# Mutating a helical minibinder against a pyridoxamine 5'-phosphate oxidase domain protein

The starting design was a 70-residue minibinder that laid helices 1 and 3 against a largely helical patch of its target, a pyridoxamine 5'-phosphate oxidase N-terminal domain-containing protein from the Microgenomates group. All structures and outcomes described here came from computation, and none from experiment.

Target sequence: MDLKKLIKDYLKETNLMQIATAKGNKPWIASVWFAYDSAFNLYFISRFNRRHSLEIAKNPHVAGAIVKPHKTLGDKTRGLQFEGECHEVKGVELVKAFAIFAKRFPTVTKFILSPKDIVEGVTDHHFYKVVPSQIVLFDEVNFPDQSRRELNL

Starting design: QEEKEKIEEELFRLIMALFKTDPGSEEHAAKAKAVYEFMSKRNPDFKSKKVDDTDELIELIDEFVEELEK

Predicted structure:
Amino acid sequence: MDLKKLIKDYLKETNLMQIATAKGNKPWIASVWFAYDSAFNLYFISRFNRRHSLEIAKNPHVAGAIVKPHKTLGDKTRGLQFEGECHEVKGVELVKAFAIFAKRFPTVTKFILSPKDIVEGVTDHHFYKVVPSQIVLFDEVNFPDQSRRELNL
Amino acid sequence: QEEKEKIEEELFRLIMALFKTDPGSEEHAAKAKAVYEFMSKRNPDFKSKKVDDTDELIELIDEFVEELEK
């Protein structure tokens, strides 16, 4: 089994992630809709004045988790955890971030953004990119005996 | 600088129009072609590239944006 393929398959099956931020030693967590690219970067949109956005602006170190619901304790589970750095997307990279996000979530074009608002930076909704340094796959379905697999990036 | 912003704005507009359509529809295919043609008109190196699906188009957009940065 190719670990990168299994991680990519799980990212494809999921649409919300929990992203952890910190102010000093005090952690915070937020749920965000996410998209991803072939290099496992994660993209999300948030208002710039949310607590997690403000914490990212001062401390780019983040962690997170992506876990689908399970019916009951004892089910074979799959899930992702990650750590990395998160930065607000600015400049020309906004075109790429928008395309990646809009591919997953076409409704973003109806509710959030005009091209002019994106270019001029007049919207409250900003793009963020997580560049992971490590992704951990927990996969009891494909690896029942040793379910924890690490991808270092 | 001002020309680069105009290119970015038009590319955003084309990408928005693309993702308002249903994947697999003829309209979606036509708008994907419009994005491709916009980029290839401005960088002839893209004219030889095949774009069979949306993931390939997004990779091409990434390359185009990187070249625009230079």
């Amino acid at each position: 089994m190719d670990l990168k393929k299994l991680i990519k398959d799980y990212l494809k099956e999921t649409n919300l992630m929990q992203i952890a931020t910190a102010k000093g030693n005090k952690p915070w967590i937020a749920s965000v809709w996410f998209a991803y690219d072939s290099a496992f970067n994660l993209y999300f949109i948030s208002r710039f004045n949310r607590r997690h956005s403000l914490e990212i602006a001062k401390n780019p170190h983040v962690a997170g988790a992506i876990v689908k619901p399970h019916k009951t304790l004892g089910d074979k589970t799959r899930g992702l955890q990650f750590e990395g750095e998160c930065h607000e997307v600015k400049g020309v990279e906004l075109v790429k971030a928008f395309a990646i996000f809009a591919k997953r979530f076409p409704t973003v074009t109806k509710f959030i953004l005009s091209p002019k608002d994106i270019v001029e930076g007049v919207t409250d909704h900003h793009f963020y990119k997580v560049v992971p340094s490590q992704i951990v796959l927990f996969d009891e379905v494909n690896f029942p005996d040793q379910s924890r697999r690490e991808l270092n990036l | 600088q001002e020309e680069k912003e105009k290119i970015e704005e038009e590319l955003f507009r084309l990408i928005m129009a693309l993702f308002k359509t249903d994947p697999g529809s003829e309209e979606h295919a036509a708008k994907a072609k419009a994005v491709y043609e916009f980029m290839s008109k401005r960088n002839p190196d893209f004219k030889s590239k095949k774009v069979d699906d949306t993931d390939e188009l997004i990779e091409l957009i990434d390359e185009f944006v990187e070249e625009l940065e230079k």

Binder helix 1 covered a nonpolar stretch that included target V95, F98 and P115. On helix 3, binder D55 and D62 formed salt bridges with target K103 and K96, respectively. In each round, a script mutated the best design so far, the incumbent, which changed only when a variant outranked it.

## Helices 1 and 3 around target V92 and V119

Round 1 introduced E67W on helix 3, where the glutamate had no lasting contact with the target. The ranking held level. Tryptophan did not engage the target either.

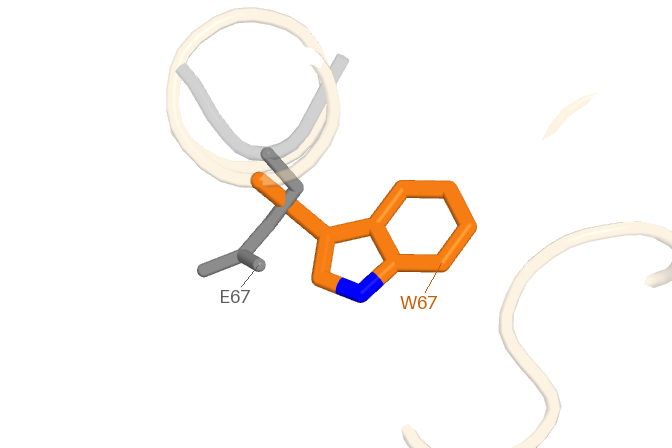
Close-up of E67W, with no target residue near enough to draw; close-ups show the old side chain in gray, the new one in orange and target residues in blue. Each close-up shows one of several predicted models, with close polar atoms joined by dashes; the text counts only contacts that most of the models share.

Round 2 made E8M on helix 1, replacing a glutamate that lay against target V92 and V95. The modelled interface improved, and M8 was carried forward. Methionine kept both valines and also reached target G91 and V119. A flexible, uncharged chain probably suited this greasy surface better than a carboxylate, which is costly to remove from water.

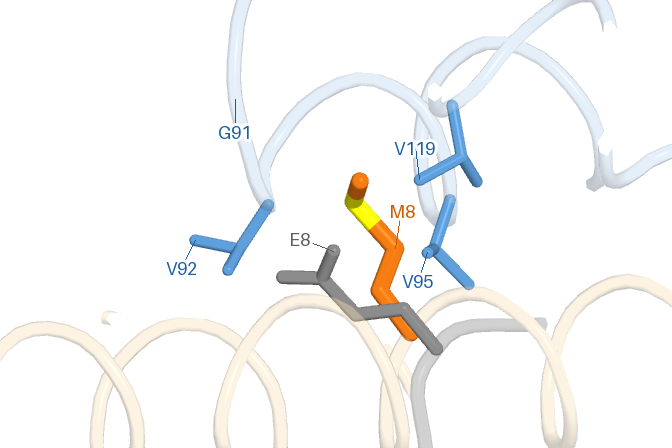
E8M with target G91, V92, V95 and V119.

In round 3, E5V replaced a helix 1 glutamate that only grazed target V119. The variant ranked about the same. The shorter valine made no persistent contact, so its hydrophobicity apparently went unused.

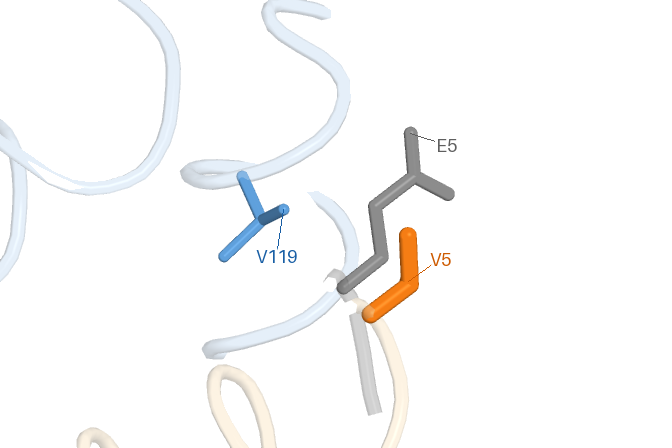
E5V with target V119.

Round 4 tested E69Q at the end of helix 3, where glutamate rested against target V92. This variant was expected to be a weaker binder. Glutamine still met V92, but binder M8 lost target G91 and V119, and binder I58 lost target I100, suggesting a small shift in the pose.

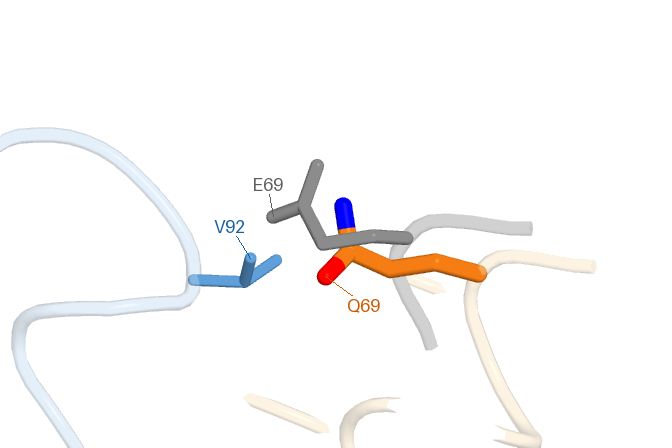
E69Q with target V92.

## The nonpolar face of helix 1 and its surroundings

In round 5, F19I removed a ring that lay on target A99, A102 and K103. The design ranked higher and became the incumbent. Isoleucine touched target A102 and P106. Further along the helix, binder M8 exchanged target V119 for L94 and P115, and binder E9 gained a hydrogen bond to the backbone of target K116. The smaller side chain may have let the helix settle differently.

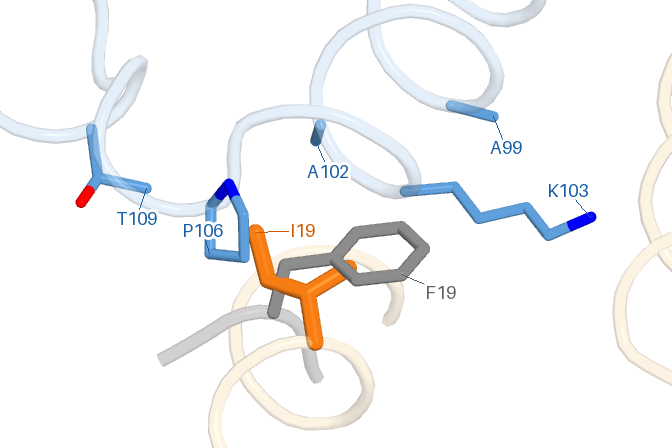
F19I with target A99, A102, K103, P106 and T109.

Round 6 made E9I, replacing the glutamate that held that hydrogen bond and contacted target P115 and K116. The modelled interface deteriorated. Isoleucine touched target K116 and V119 but could not hydrogen-bond through its side chain, and binder M8 and F12 both left target L94. In this background, those losses seemingly outweighed the new nonpolar contacts.

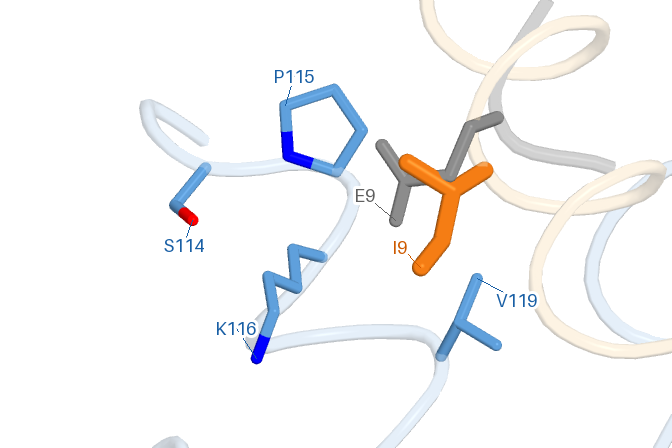
E9I with target S114, P115, K116 and V119.

Round 7 combined F12Y on helix 1 with I58L and D62W on helix 3. F12 had sat among target L94, V95, F98 and L113 to P115; I58 had met target A99, I100 and K103; D62 had paired with target K96. The variant ranked far lower, and no reliable binding mode emerged. Burying a hydroxyl, reshaping position 58 or trading a salt bridge for a bulky ring could each have contributed.

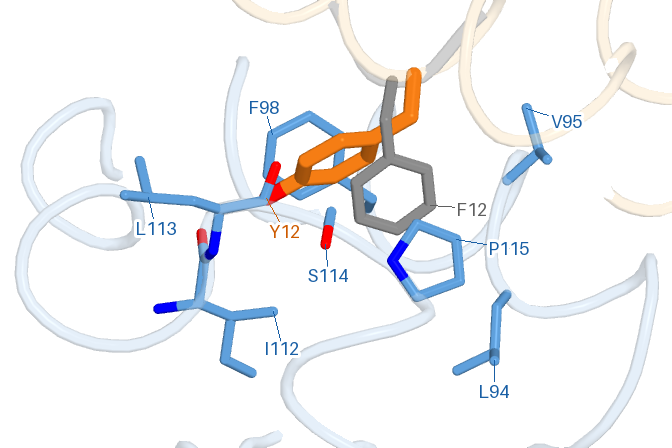
F12Y, laid onto the earlier design's pose, with target L94, V95, F98 and I112 to P115.

Round 8 changed the same phenylalanine alone, as F12L. Predicted binding was essentially unchanged. Leucine retained target V95, F98 and P115 and added I118, while binder E9 lost its hydrogen bond. An aromatic ring therefore appeared dispensable here.

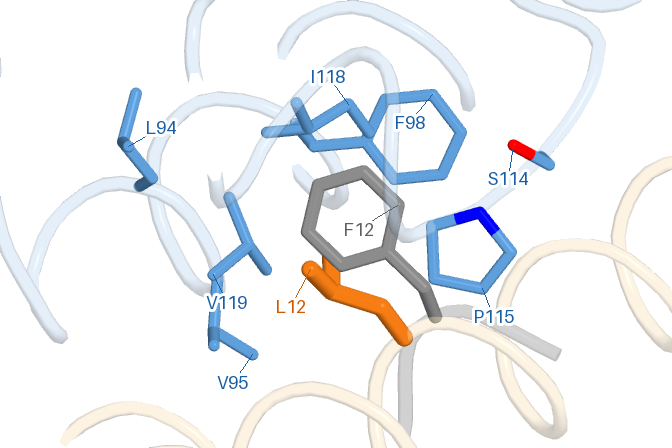
F12L with target L94, V95, F98, S114, P115, I118 and V119.

In round 9, K20Q replaced a helix 1 lysine that had no stable target contact in the incumbent. The design ranked lower. Glutamine made none either, although binder M8 and F12 lost target L94, and F12 also lost V95. The local contacts did not explain this distant effect.

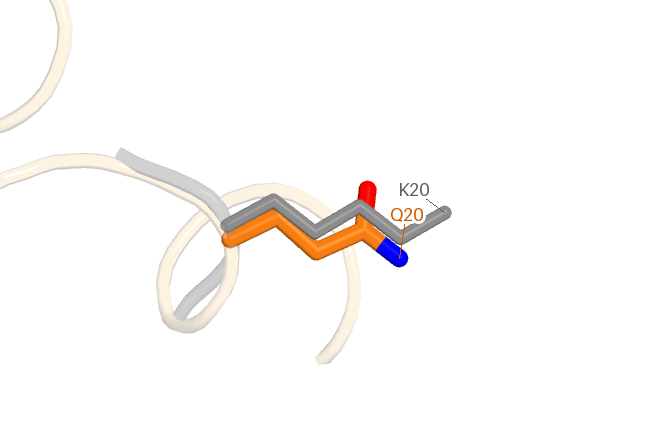
K20Q, with no target residue in range.

Round 10 returned to the phenylalanine beside target V95, F98 and P115 with F12I. The variant was expected to be a stronger binder and was retained. Isoleucine touched target V95, F98, P115 and I118, while binder E5 and M8 gained target V119 and binder R13 gained P115. The E9 hydrogen bond disappeared. Because leucine had reached the same residues without benefit, isoleucine's β-branched shape, rather than smaller size alone, probably mattered.

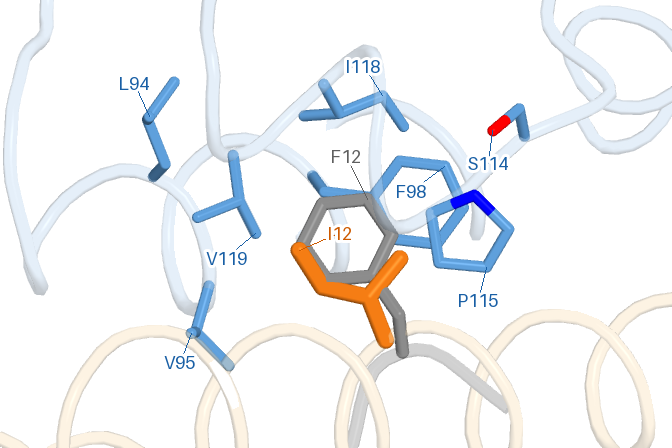
F12I with target L94, V95, F98, S114, P115, I118 and V119.

Round 11 joined the reversion I12F to D55S and L68F on helix 3. I12 had occupied the site just described, D55 had paired with target K103, and L68 had touched target V92. The modelled interface deteriorated sharply. F12 additionally reached target L94 and V119, F68 stayed on V92, and S55 offered K103 a hydrogen bond in place of the salt bridge. Undoing round 10 and losing the charge pair were both plausible causes.

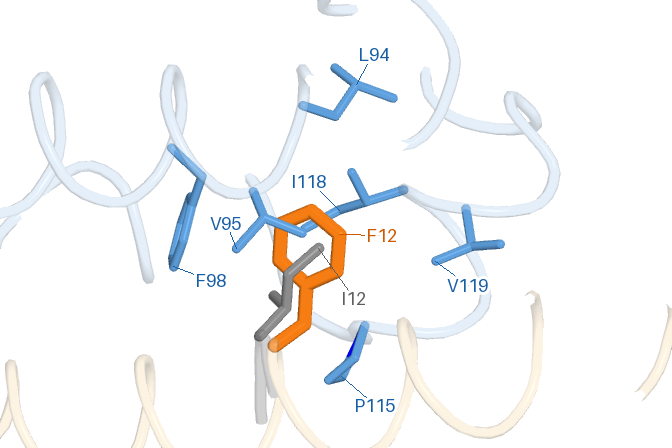
I12F with target L94, V95, F98, P115, I118 and V119.

Round 12 repeated E9I, now alongside I12, with the glutamate touching target P115 and K116 but no longer hydrogen-bonded. The ranking did not move appreciably. Isoleucine kept both neighbors and added target V119. Unlike in round 6, there was no hydrogen bond to forfeit, which may explain the tolerance.

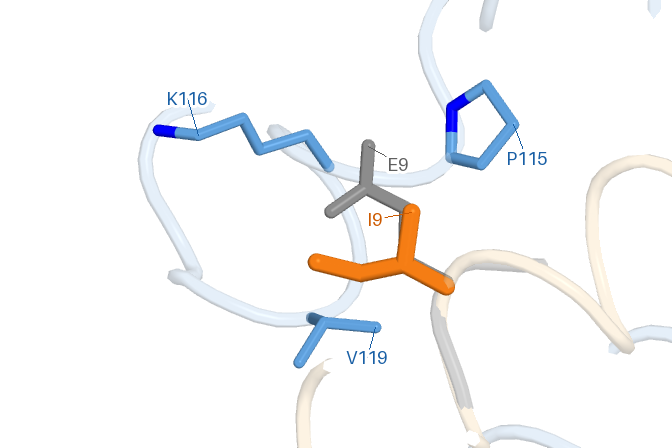
E9I with target P115, K116 and V119.

Round 13 reversed a charge with E2K at the start of helix 1, clear of the target. The modelled interface was neither better nor worse. Lysine likewise found no partner.

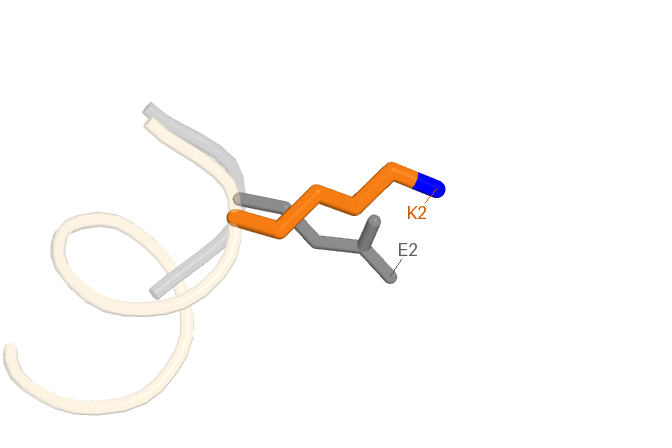
E2K, with no target residue in range.

## Contacts along target V95 to K103

In round 14, I61L altered a helix 3 residue that lightly brushed target V95 and A99. Weaker binding was predicted. Leucine made the same marginal contacts, but binder V65 lost target V95. The altered branching may have disturbed how helix 3 was seated.

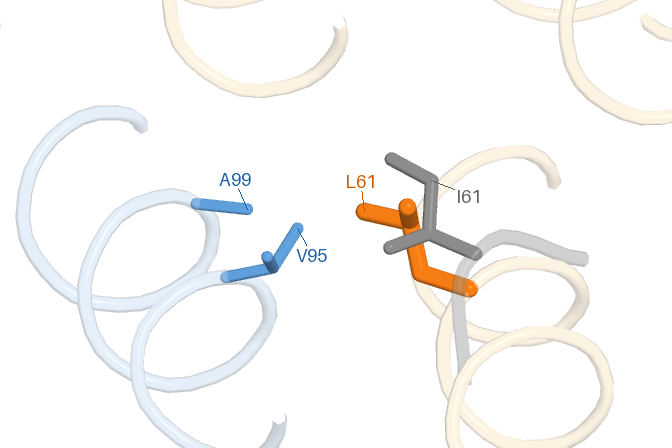
I61L with target V95 and A99.

Round 15 brought together R13Y, T54R and D55E. R13 had leaned on target P115, T54 on target K103, and D55 had formed the salt bridge to that lysine. The combination ranked lower. E55 preserved the bridge, but Y13 and R54 only skimmed their partners, and binder I58 lost K103. Arginine beside a target lysine may have been unfavorable, though no mutation was isolated.

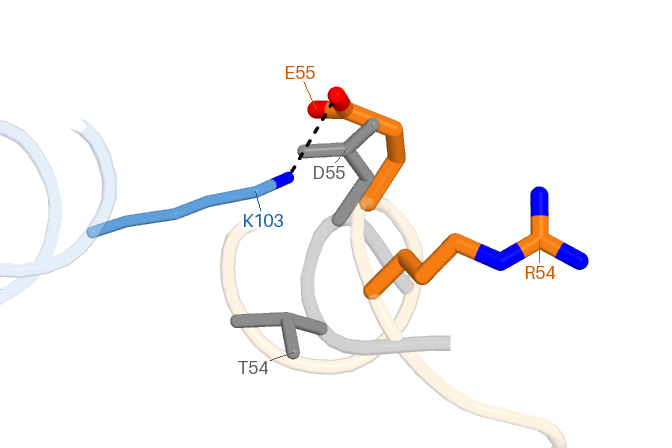
D55E and T54R with target K103.

Round 16 comprised M8L, M16Y and T54W. M8 had spanned target G91, V92, L94, V95 and V119; M16 had met target F98 and P115; T54 had touched target K103. The variant was expected to be a much weaker binder. Y16 hydrogen-bonded to the target backbone from I112 to S114 and W54 added target A99, but L8 kept only V92 and V95. Reduced reach at position 8 or crowding by the new rings could have outweighed the added bonds.

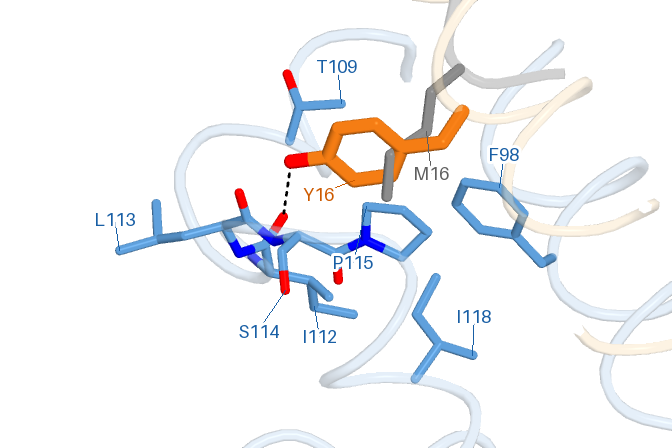
M16Y with target F98, T109, I112, L113, S114, P115 and I118.

## The interface rim and helix 2

Round 17 combined E9I, Y36H and E69G. E9 had contacted target P115 and K116, Y36 on helix 2 had stood apart from the target, and E69 had rested on target V92. The modelled interface improved, and all three mutations were kept. I9 added target V119, H36 remained out of contact, and G69 hardly met V92. Since E9I alone had been neutral in this background, the gain probably required at least one other mutation, but the contacts did not reveal which.

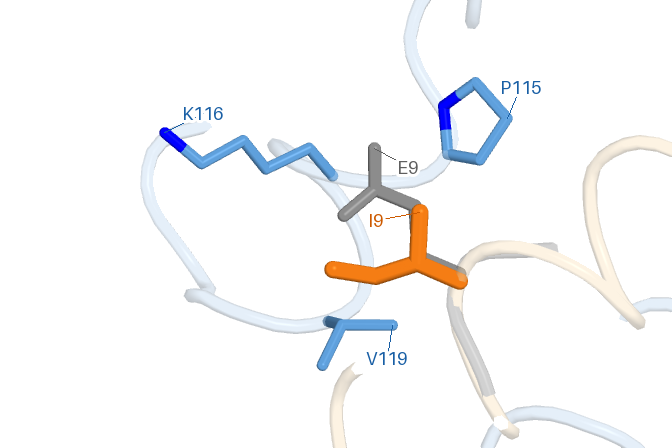
E9I with target P115, K116 and V119.

Round 18 placed S40V on helix 2, at a serine that did not engage the target. The variant ranked level with the incumbent. Valine also stayed outside the interface.

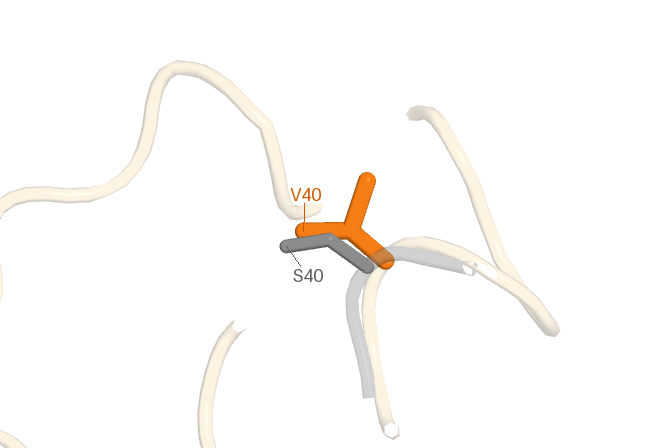
S40V, with no target residue in range.

Round 19 made A17N on helix 1, where alanine had no regular target partner. Expected binding remained about the same. Asparagine's amide found nothing on the target to pair with.

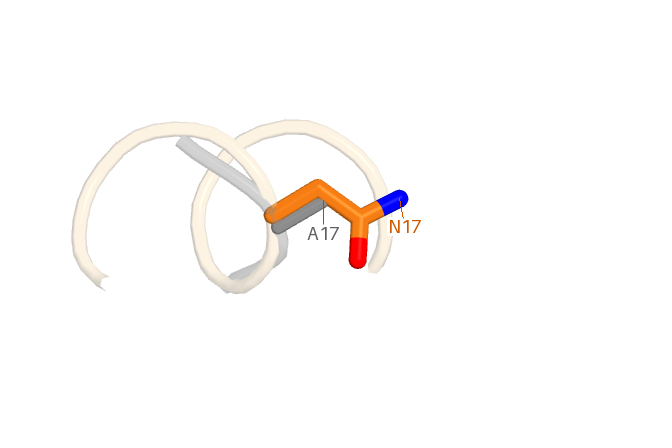
A17N, with no target residue in range.

## What the predictions favored

The best design was that of round 17, carrying E8M, E9I, F12I, F19I, Y36H and E69G. It ranked far higher than the start, and its interface was predicted with confidence.

Final design: QEEKEKIMIELIRLIMALIKTDPGSEEHAAKAKAVHEFMSKRNPDFKSKKVDDTDELIELIDEFVEELGK

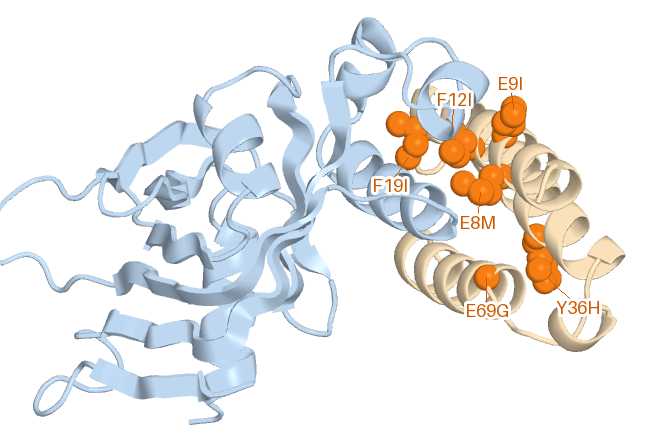
The final complex, with the target in pale blue, the binder in pale orange and side chains differing from the start as orange spheres.

The predictions favored an aliphatic face on binder helix 1: a long, flexible methionine at position 8 between target V92 and V119, isoleucine at 12 against target V95, F98, P115 and I118, and isoleucine at 19 near target A102 and P106. Binder L11, I15 and M16 completed this face, while the value of I9 depended on its background.

On helix 3, the best design retained acidic D55 and D62 opposite target K103 and K96, with nonpolar I58, V65 and L68 covering the adjoining surface. Isoleucine was preferred to leucine at 61. Neither salt bridge was tested alone, but both variants that removed one ranked far lower.

The predictions argued against K20Q and E69Q and, less directly, against new aromatic residues within the interface, which appeared only in lower-ranking combinations. Single mutations away from the target brought no gain. Overall, they favored well-fitted aliphatic side chains and acidic partners for the two target lysines over added bulk.